A phenylalanine on one of the target's strands was the landmark of this site, sitting among hydrophobic side chains with helices and loops around them. The target was a DUF3372 domain-containing protein from a Pseudomonadota bacterium, possibly one domain of a longer chain, and the binder was an 89-residue helical minibinder.

Target sequence: MNQAFLDLIRIRKESPLFRLRTGDEINARVHFLETELGSAQPPGLLIMEVVDEAAGANLDPRFTRMLVALNVTNETMNFSHASFTGANLEKLYGKGAFAQEGGSGALNLPPRSITIWGQR

Starting binder: GKKKKKKKKERRKEIKLLAYIFQPLLLVQGGNSESKIRTLAEFLKDTYGISEKAVLKARRYVAKKAGSSKDFDVRFEIFMARMEELLDS

Predicted structure:
Amino acid sequence: MNQAFLDLIRIRKESPLFRLRTGDEINARVHFLETELGSAQPPGLLIMEVVDEAAGANLDPRFTRMLVALNVTNETMNFSHASFTGANLEKLYGKGAFAQEGGSGALNLPPRSITIWGQR
Amino acid sequence: GKKKKKKKKERRKEIKLLAYIFQPLLLVQGGNSESKIRTLAEFLKDTYGISEKAVLKARRYVAKKAGSSKDFDVRFEIFMARMEELLDS
């Protein structure tokens, strides 16, 4: 069992954000950021946000959200979003990178990859 | 043989962990999850060799067996059991 697998076990154990209990809670907390691009969505990306604060409730005091990024393509992909500006993302799993470029933030996602960040 | 069983067991552990991360997609039908489930299924196929059809069938099976009244831990176990059945056939 490699370190990446152990990290994923730890992430699941430590965060209630990956143990949501109802459809209503999922609808309130889970969003797919790439869908905001409509017809401009890159094929093969899934950028799942799980927000910590919803309906006056917080579940994980460490992070304001989790970001889970899938790139199912065979190419390196970049993804930018307005909410990445000034964000402090801590990588919890995977090989993707996050950098601020010209005052906005961008994810760099290796081919066929999953990366997980917690935002502080 | 034994080598094939060990590789299959390791793959199942990985699927289980990914299913915990993506339970909003795998255990919930409809809504905004429906447009993204095929992207996840494609990832599981390309990265772990898991049948896309098995993932989609198992997801629909959970909806039929659990409805809206089951705890998500129960839904997860129904999903994993159905996946094991479909992947073994």

Every structure and binding outcome here was predicted by computer, and nothing was tested at the bench. Each candidate was made from, and compared with, the best design up to that point, called the template. All swaps were in the binder.

## Candidate 1: P24S

Binder Pro24, in helix 1, rested against target Ile26 and Val30. The P24S variant was predicted to be a weaker binder than the starting design, which remained the template. Serine only grazed those residues and the pose shifted, pulling binder Tyr20 off target Arg12. A small polar side chain was probably a poor substitute for the proline ring in this greasy spot.

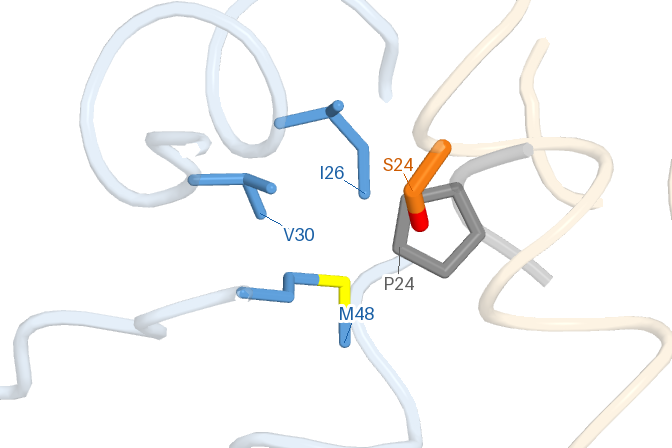
P24S near target Ile26, Val30 and Met48, with the old side chain gray, the new one orange and target residues blue. The close-ups each come from a single predicted structure, whose polar contacts are dashed; the discussion ignores those that don't recur across predictions.

## Candidate 2: K36R

Binder Lys36, in helix 2, lay against target Phe32 and formed a salt bridge with Glu34. Benchmarked against the template, K36R ranked higher for predicted binding and was carried forward. Arginine kept both interactions and also reached target Leu46. Its longer side chain and flat guanidinium group likely covered more surface while preserving the positive charge.

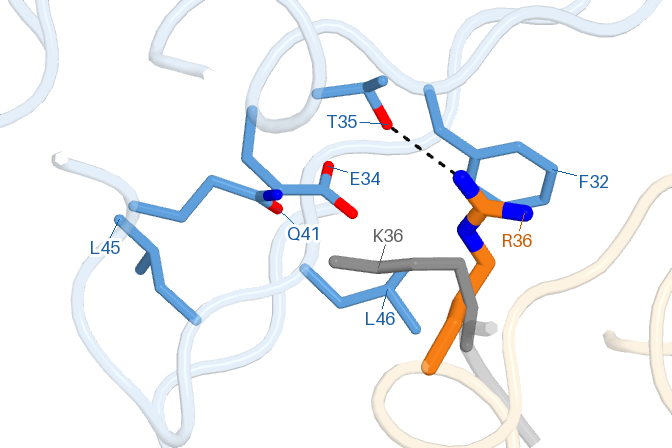
K36R beside target Phe32, Glu34 and Leu46.

## Candidate 3: L40E+F43Y

In binder helix 2, Leu40 just brushed target Leu70, while Phe43 sat on Leu70, Val72 and Ile114. With L40E+F43Y, predicted binding went down sharply, and the pair was discarded. The complex could not be modelled reliably. Burying either a carboxylate or a hydroxyl against this hydrophobic patch could be costly, but the two effects were not separated.

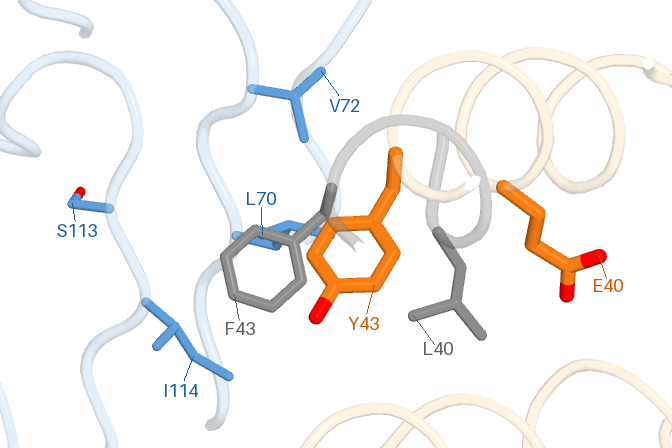
L40E+F43Y with target Leu70, Val72, Ser113 and Ile114.

## Candidate 4: P24V+F72W

Binder Pro24 now touched target Ile26, Val30 and Met48, and binder Phe72, in helix 4, leaned on Arg21, Thr22 and Ile26. Given P24V+F72W, computed binding dropped steeply, so the template stood. There was no trustworthy pose to inspect. Valine might have altered helix 1, or tryptophan might have crowded the target loop.

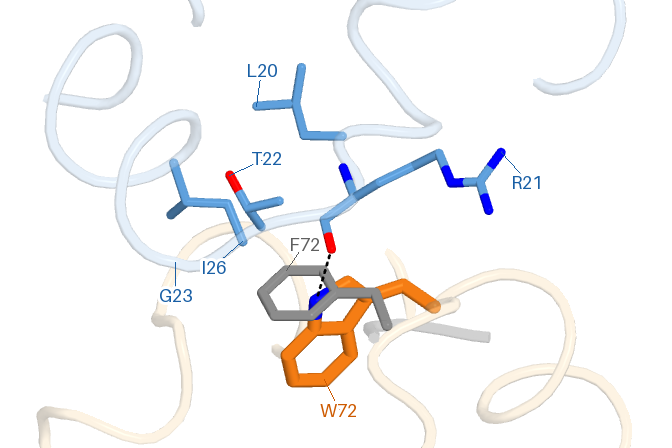
F72W near target Leu20, Arg21, Thr22 and Ile26.

## Candidate 5: L25Q+L40I

Binder Leu25, in helix 1, contacted target Phe32, and binder Leu40 was still at the fringe of Leu70. Against the template, L25Q+L40I lost heavily on predicted affinity and was set aside. Its placement on the target was uncertain. A polar amide facing Phe32 was a plausible problem, though the branched isoleucine could have contributed.

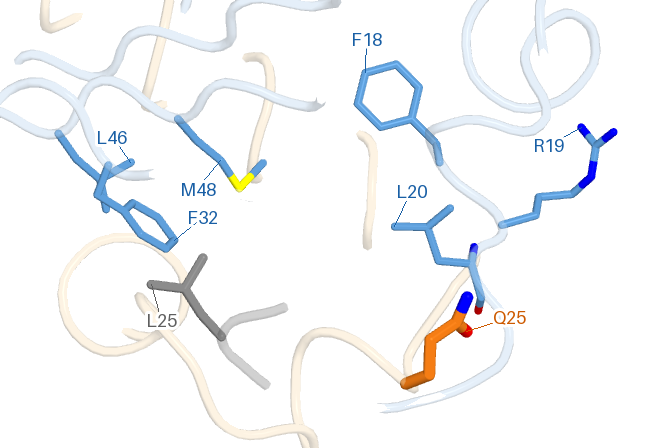
L25Q laid onto the earlier design's pose, near target Phe32, Leu46 and Met48.

## Candidate 6: F72N

Binder Phe72 offered only packing contacts to target Arg21, Thr22 and Ile26. Built from the template, F72N came out as the stronger binder in the prediction and took its place. Asparagine hydrogen-bonded to the backbone of target Leu20 and Thr22, and its own backbone paired with that of Arg21. Binder Gln23 meanwhile lost its hold on target Arg19 and Leu20. The loop's exposed backbone apparently suited a compact amide better than an aromatic ring.

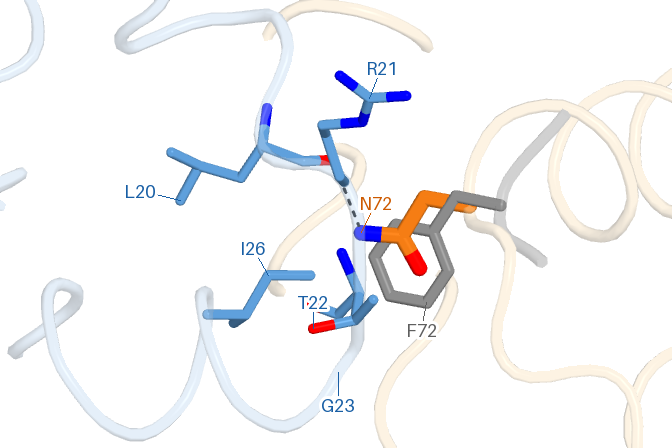
F72N along target Leu20, Arg21, Thr22 and Gly23.

## Candidate 7: F43L

Binder Phe43 spanned target Leu70, Val72, Arg112 and Ile114. F43L ranked far below the template for predicted binding and was not kept. Leucine held on to Leu70 and Ile114 but no longer reached Val72 or Arg112. Hydrophobicity alone seemed insufficient here, with the breadth of the ring needed to cover the patch.

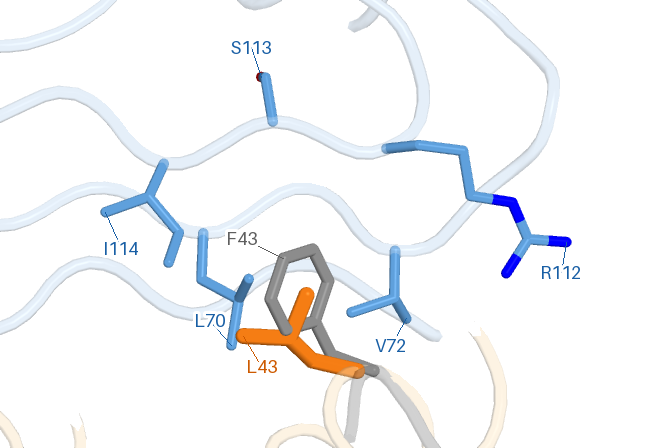
F43L facing target Leu70, Val72, Arg112 and Ile114.

## Candidate 8: I21L+F22L

In binder helix 1, Ile21 touched target Leu8, Phe18 and Val68, while Phe22 nestled among Leu46, Met48, Val68, Leu70 and Ile114. With I21L+F22L, modelled binding fell a long way, leaving the template unchanged. Leu21 traded Val68 for Ile11 and Arg12, and Leu22 retained only Ile114. Underfilling the space left by the ring was the likeliest cause, although neither swap was tried alone.

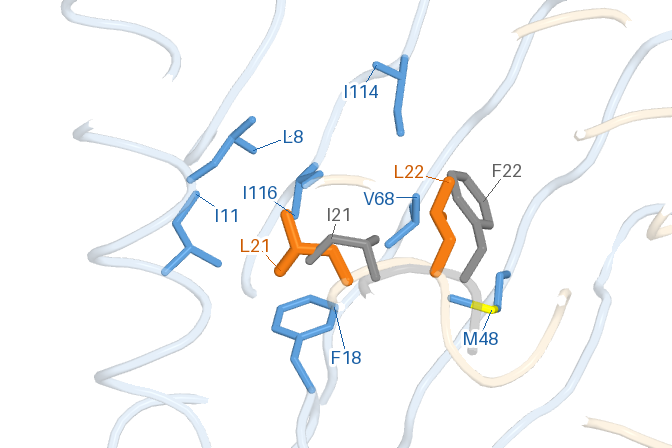
I21L+F22L among target Leu8, Phe18, Met48, Val68 and Ile114.

## Candidate 9: D71W

Asp71, in a binder loop, made only glancing contact with target Arg21. Predicted binding plunged with D71W, and the swap was rejected. No dependable pose emerged, so contacts could not explain the loss. The bulky indole may have disturbed the loop leading into Asn72, or the negative charge near Arg21 may have mattered.

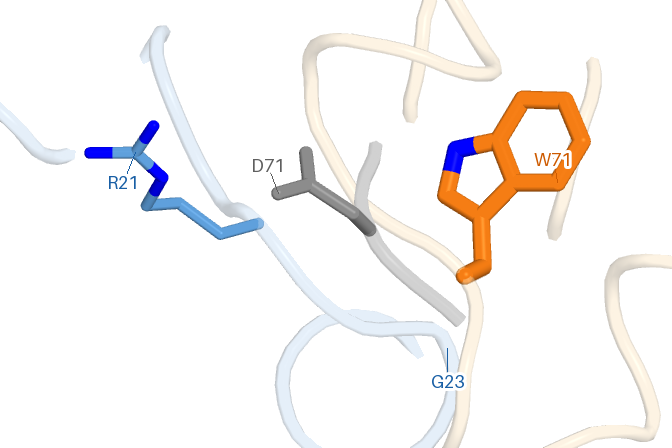
D71W near target Arg21 and Gly23.

## Candidate 10: T39V+D46Q

In binder helix 2, Thr39 touched target Gly44 and Val72, and Asp46 made a salt bridge with Arg112. T39V+D46Q beat the template on predicted affinity, and both swaps were carried forward. Valine added contacts with target Leu46 and Leu70, as might be expected when a methyl replaces a hydroxyl beside hydrophobic residues. Glutamine exchanged the salt bridge for hydrogen bonds to Arg112 and the Val72 backbone. Either swap, or both, could have supplied the gain.

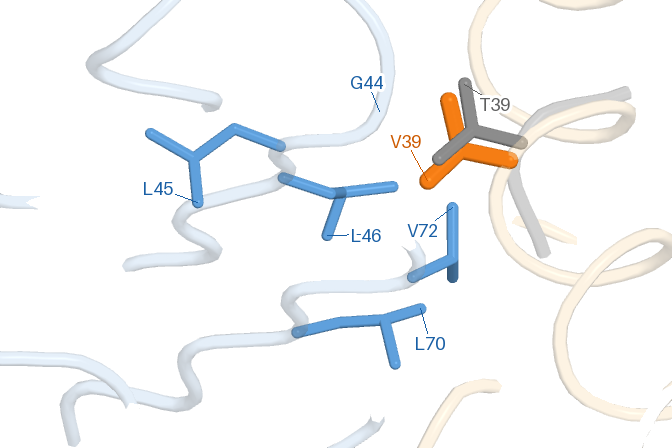
T39V with target Gly44, Leu46, Leu70 and Val72.

## Candidate 11: V28S+K70N

Both positions lay in binder loops, with Val28 against target Ile26 and Lys70 in a salt bridge with Asp24. The V28S+K70N variant was computed to be the stronger binder and became the template. Ser28 hardly touched Ile26, but Asn70 hydrogen-bonded to the backbone of target Gly23 and Asp24, and to the Asp24 side chain. Binder Leu25 also picked up target Leu46. The new hydrogen bonds were an appealing explanation, though the serine's share remained unknown.

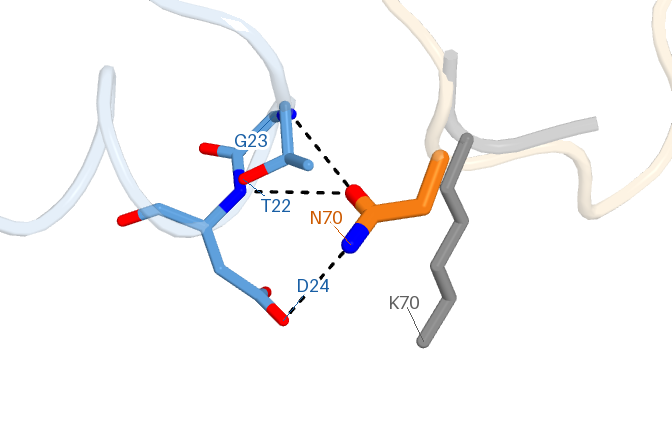
K70N beside target Thr22, Gly23 and Asp24.

## Candidate 12: K13N+S35Y

Binder Lys13, in helix 1, touched target Met1, while Ser35, in helix 2, had no consistent partner. Benchmarked against the template, K13N+S35Y ranked lower for predicted binding and was dropped. Asn13 let go of Met1, and Tyr35 reached target Gln41 and hydrogen-bonded to the backbone of Pro42 and Gly44. The added contacts did not translate into a gain, and the structure offered no clear reason.

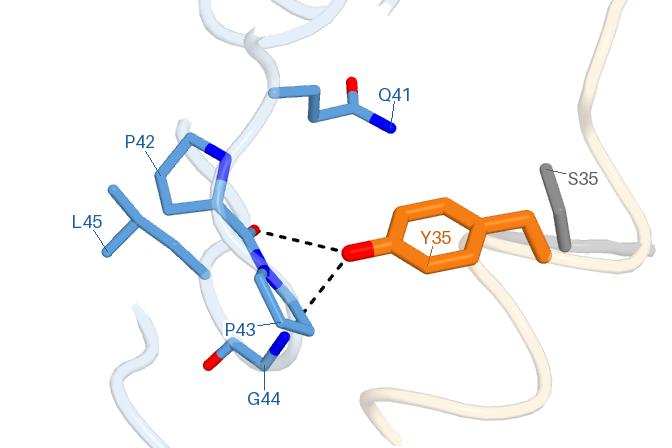
S35Y near target Gln41, Pro42 and Gly44.

## Candidate 13: S35Y+R82E

Neither binder Ser35 nor Arg82, in helix 4, had a lasting contact with the target. With S35Y+R82E, predicted binding went far down, and neither swap was kept. Tyr35 again engaged the target's Gln41 to Gly44 stretch, while Glu82 stayed out of contact. Binder Leu25 and Val39 both lost target Leu46, and Gln46 lost its hydrogen bond to Arg112. The tyrosine may have nudged helix 2 out of place, and the charge reversal may have affected the binder's own fold.

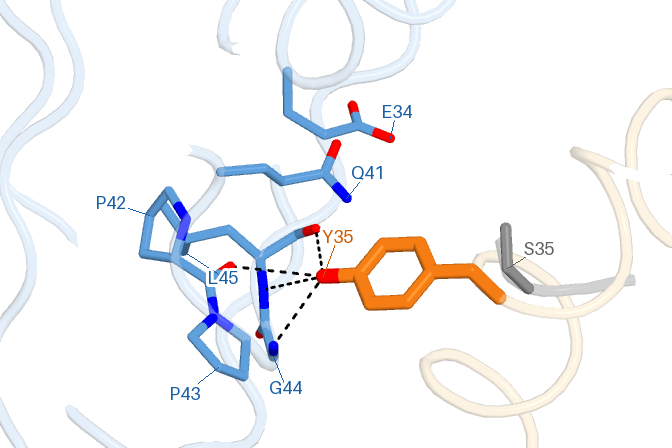
S35Y with target Gln41, Pro42, Gly44 and Leu45.

## Candidate 14: K13N+Y20N

Binder Lys13 touched target Met1, and Tyr20, also in helix 1, lay against Arg12. Given K13N+Y20N, computed binding stayed about level, and the template was retained. Asn13 again lost Met1, while Asn20 stayed against Arg12 and added a hydrogen bond to it. Unless the effects cancelled, both swaps were tolerated, which made S35Y the likelier liability in candidate 12.

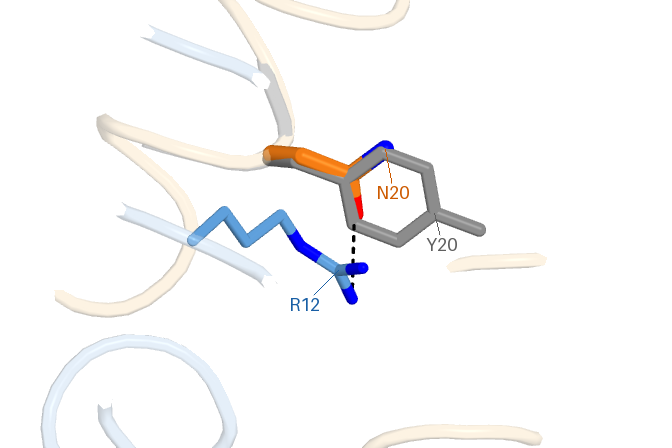
Y20N next to target Arg12.

## Candidate 15: V39Y

Binder Val39 fitted among target Gly44, Leu46, Leu70 and Val72. V39Y lost to the template on predicted affinity, so valine stayed. Tyrosine hydrogen-bonded to the Gly44 backbone but gave up Leu46 and Leu70, and binder Phe22 and Leu25 each lost a leucine partner as well. The ring was probably too large for the niche and loosened the packing around it.

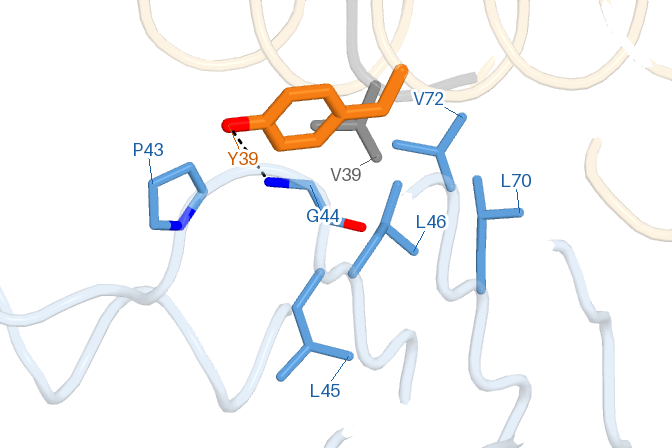
V39Y among target Gly44, Leu46, Leu70 and Val72.

## Candidate 16: L40V

By now binder Leu40 had settled against target Leu70. The L40V variant was modelled as the weaker binder and went no further. Valine only skimmed target Leu46 and Leu70, and binder Leu25 slipped off Leu46. The shorter side chain likely lacked the reach to complete this hydrophobic cluster.

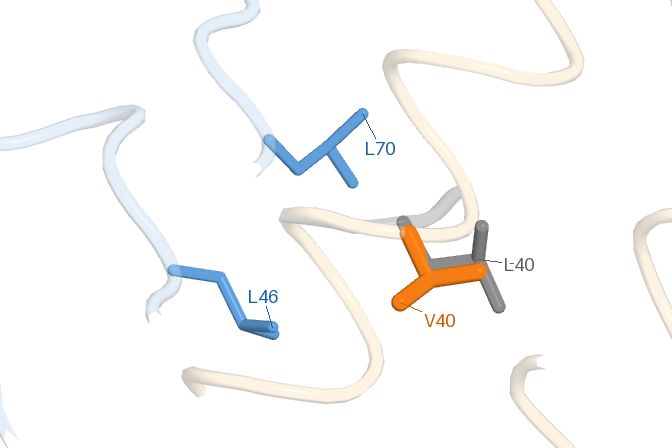
L40V opposite target Leu46 and Leu70.

## Candidate 17: Q29K+E42T

Gln29, in a binder loop, had no stable target contact, and Glu42, in helix 2, touched target Val72. Q29K+E42T ranked about equally with the template for predicted binding and was not adopted. Lys29 found no partner, and Thr42 kept the Val72 contact. Charge seemed to matter little at these positions.

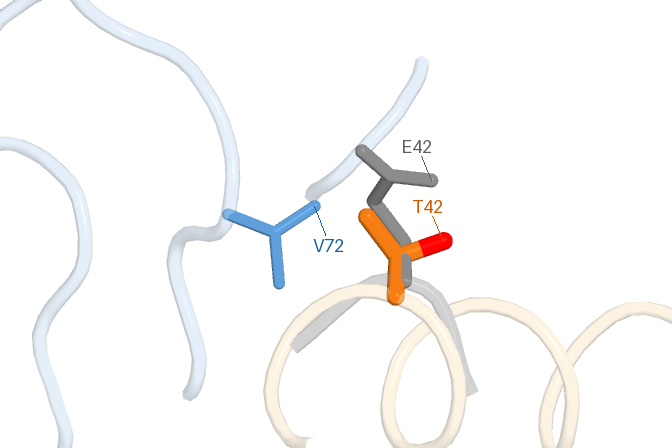
E42T beside target Val72.

## Candidate 18: Y20G+V39Q

Binder Tyr20 lay on target Arg12, and Val39 sat among Gly44, Leu46, Leu70 and Val72. With Y20G+V39Q, predicted binding went down, and the template held. Gly20 made only a backbone hydrogen bond to Arg12. Gln39 bonded to the backbone of target Gly44 and Leu45 but left Leu46, Leu70 and Val72. As with V39Y, backbone bonds may not have repaid the lost packing, though glycine could also have destabilized helix 1.

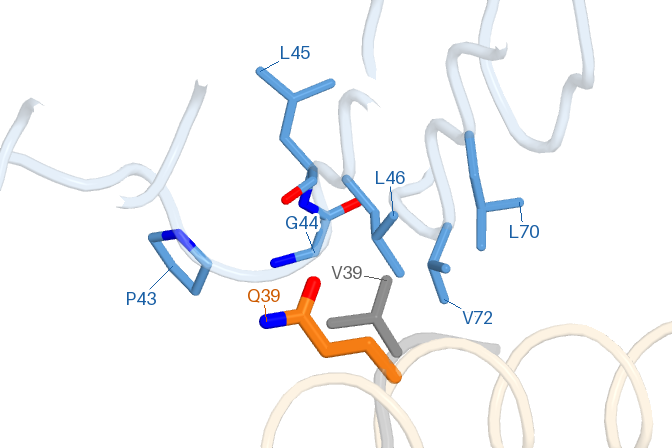
V39Q near target Gly44, Leu45, Leu46, Leu70 and Val72.

## The overall best design

Candidate 11 was the best design, carrying V28S+K36R+T39V+D46Q+K70N+F72N. It was predicted to bind far better than the starting design, and its interface was modelled with confidence.

Final binder: GKKKKKKKKERRKEIKLLAYIFQPLLLSQGGNSESRIRVLAEFLKQTYGISEKAVLKARRYVAKKAGSSNDNDVRFEIFMARMEELLDS

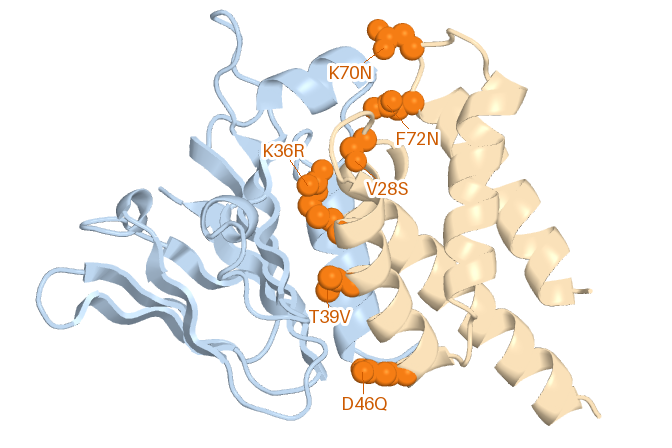
The whole final complex, with the target pale blue, the binder pale orange and side chains that differ from the start as orange spheres.

## What the target wanted

The predictions favored a closely fitted hydrophobic center. Binder Leu17 and Ile21 covered the target's Phe5, Leu8, Ile9 and Phe18, while Pro24 and Leu25 met Ile26, Val30, Phe32, Leu46 and Met48. Over target Val68, Leu70, Val72 and Ile114, they favored phenylalanine at binder 43 and probably 22, a small nonpolar side chain at 39 and leucine's reach at 40.

Around that center, the predictions favored amides: asparagine at binder 72, and probably 70, for the backbone of target Leu20 to Asp24, and possibly glutamine at 46 for Arg112. Arginine was preferred to lysine at binder 36, over target Phe32 and Leu46, although its Glu34 salt bridge was absent from the final model. Binder positions 13, 20, 29 and 42 appeared more forgiving.

The predictions argued against shrinking the central side chains or making them polar, and against large aromatics at binder 39, 71 and probably 35. New hydrogen bonds accompanied gains along the target's Leu20 to Asp24 stretch, but not around Gly44, where they often came at the expense of hydrophobic packing.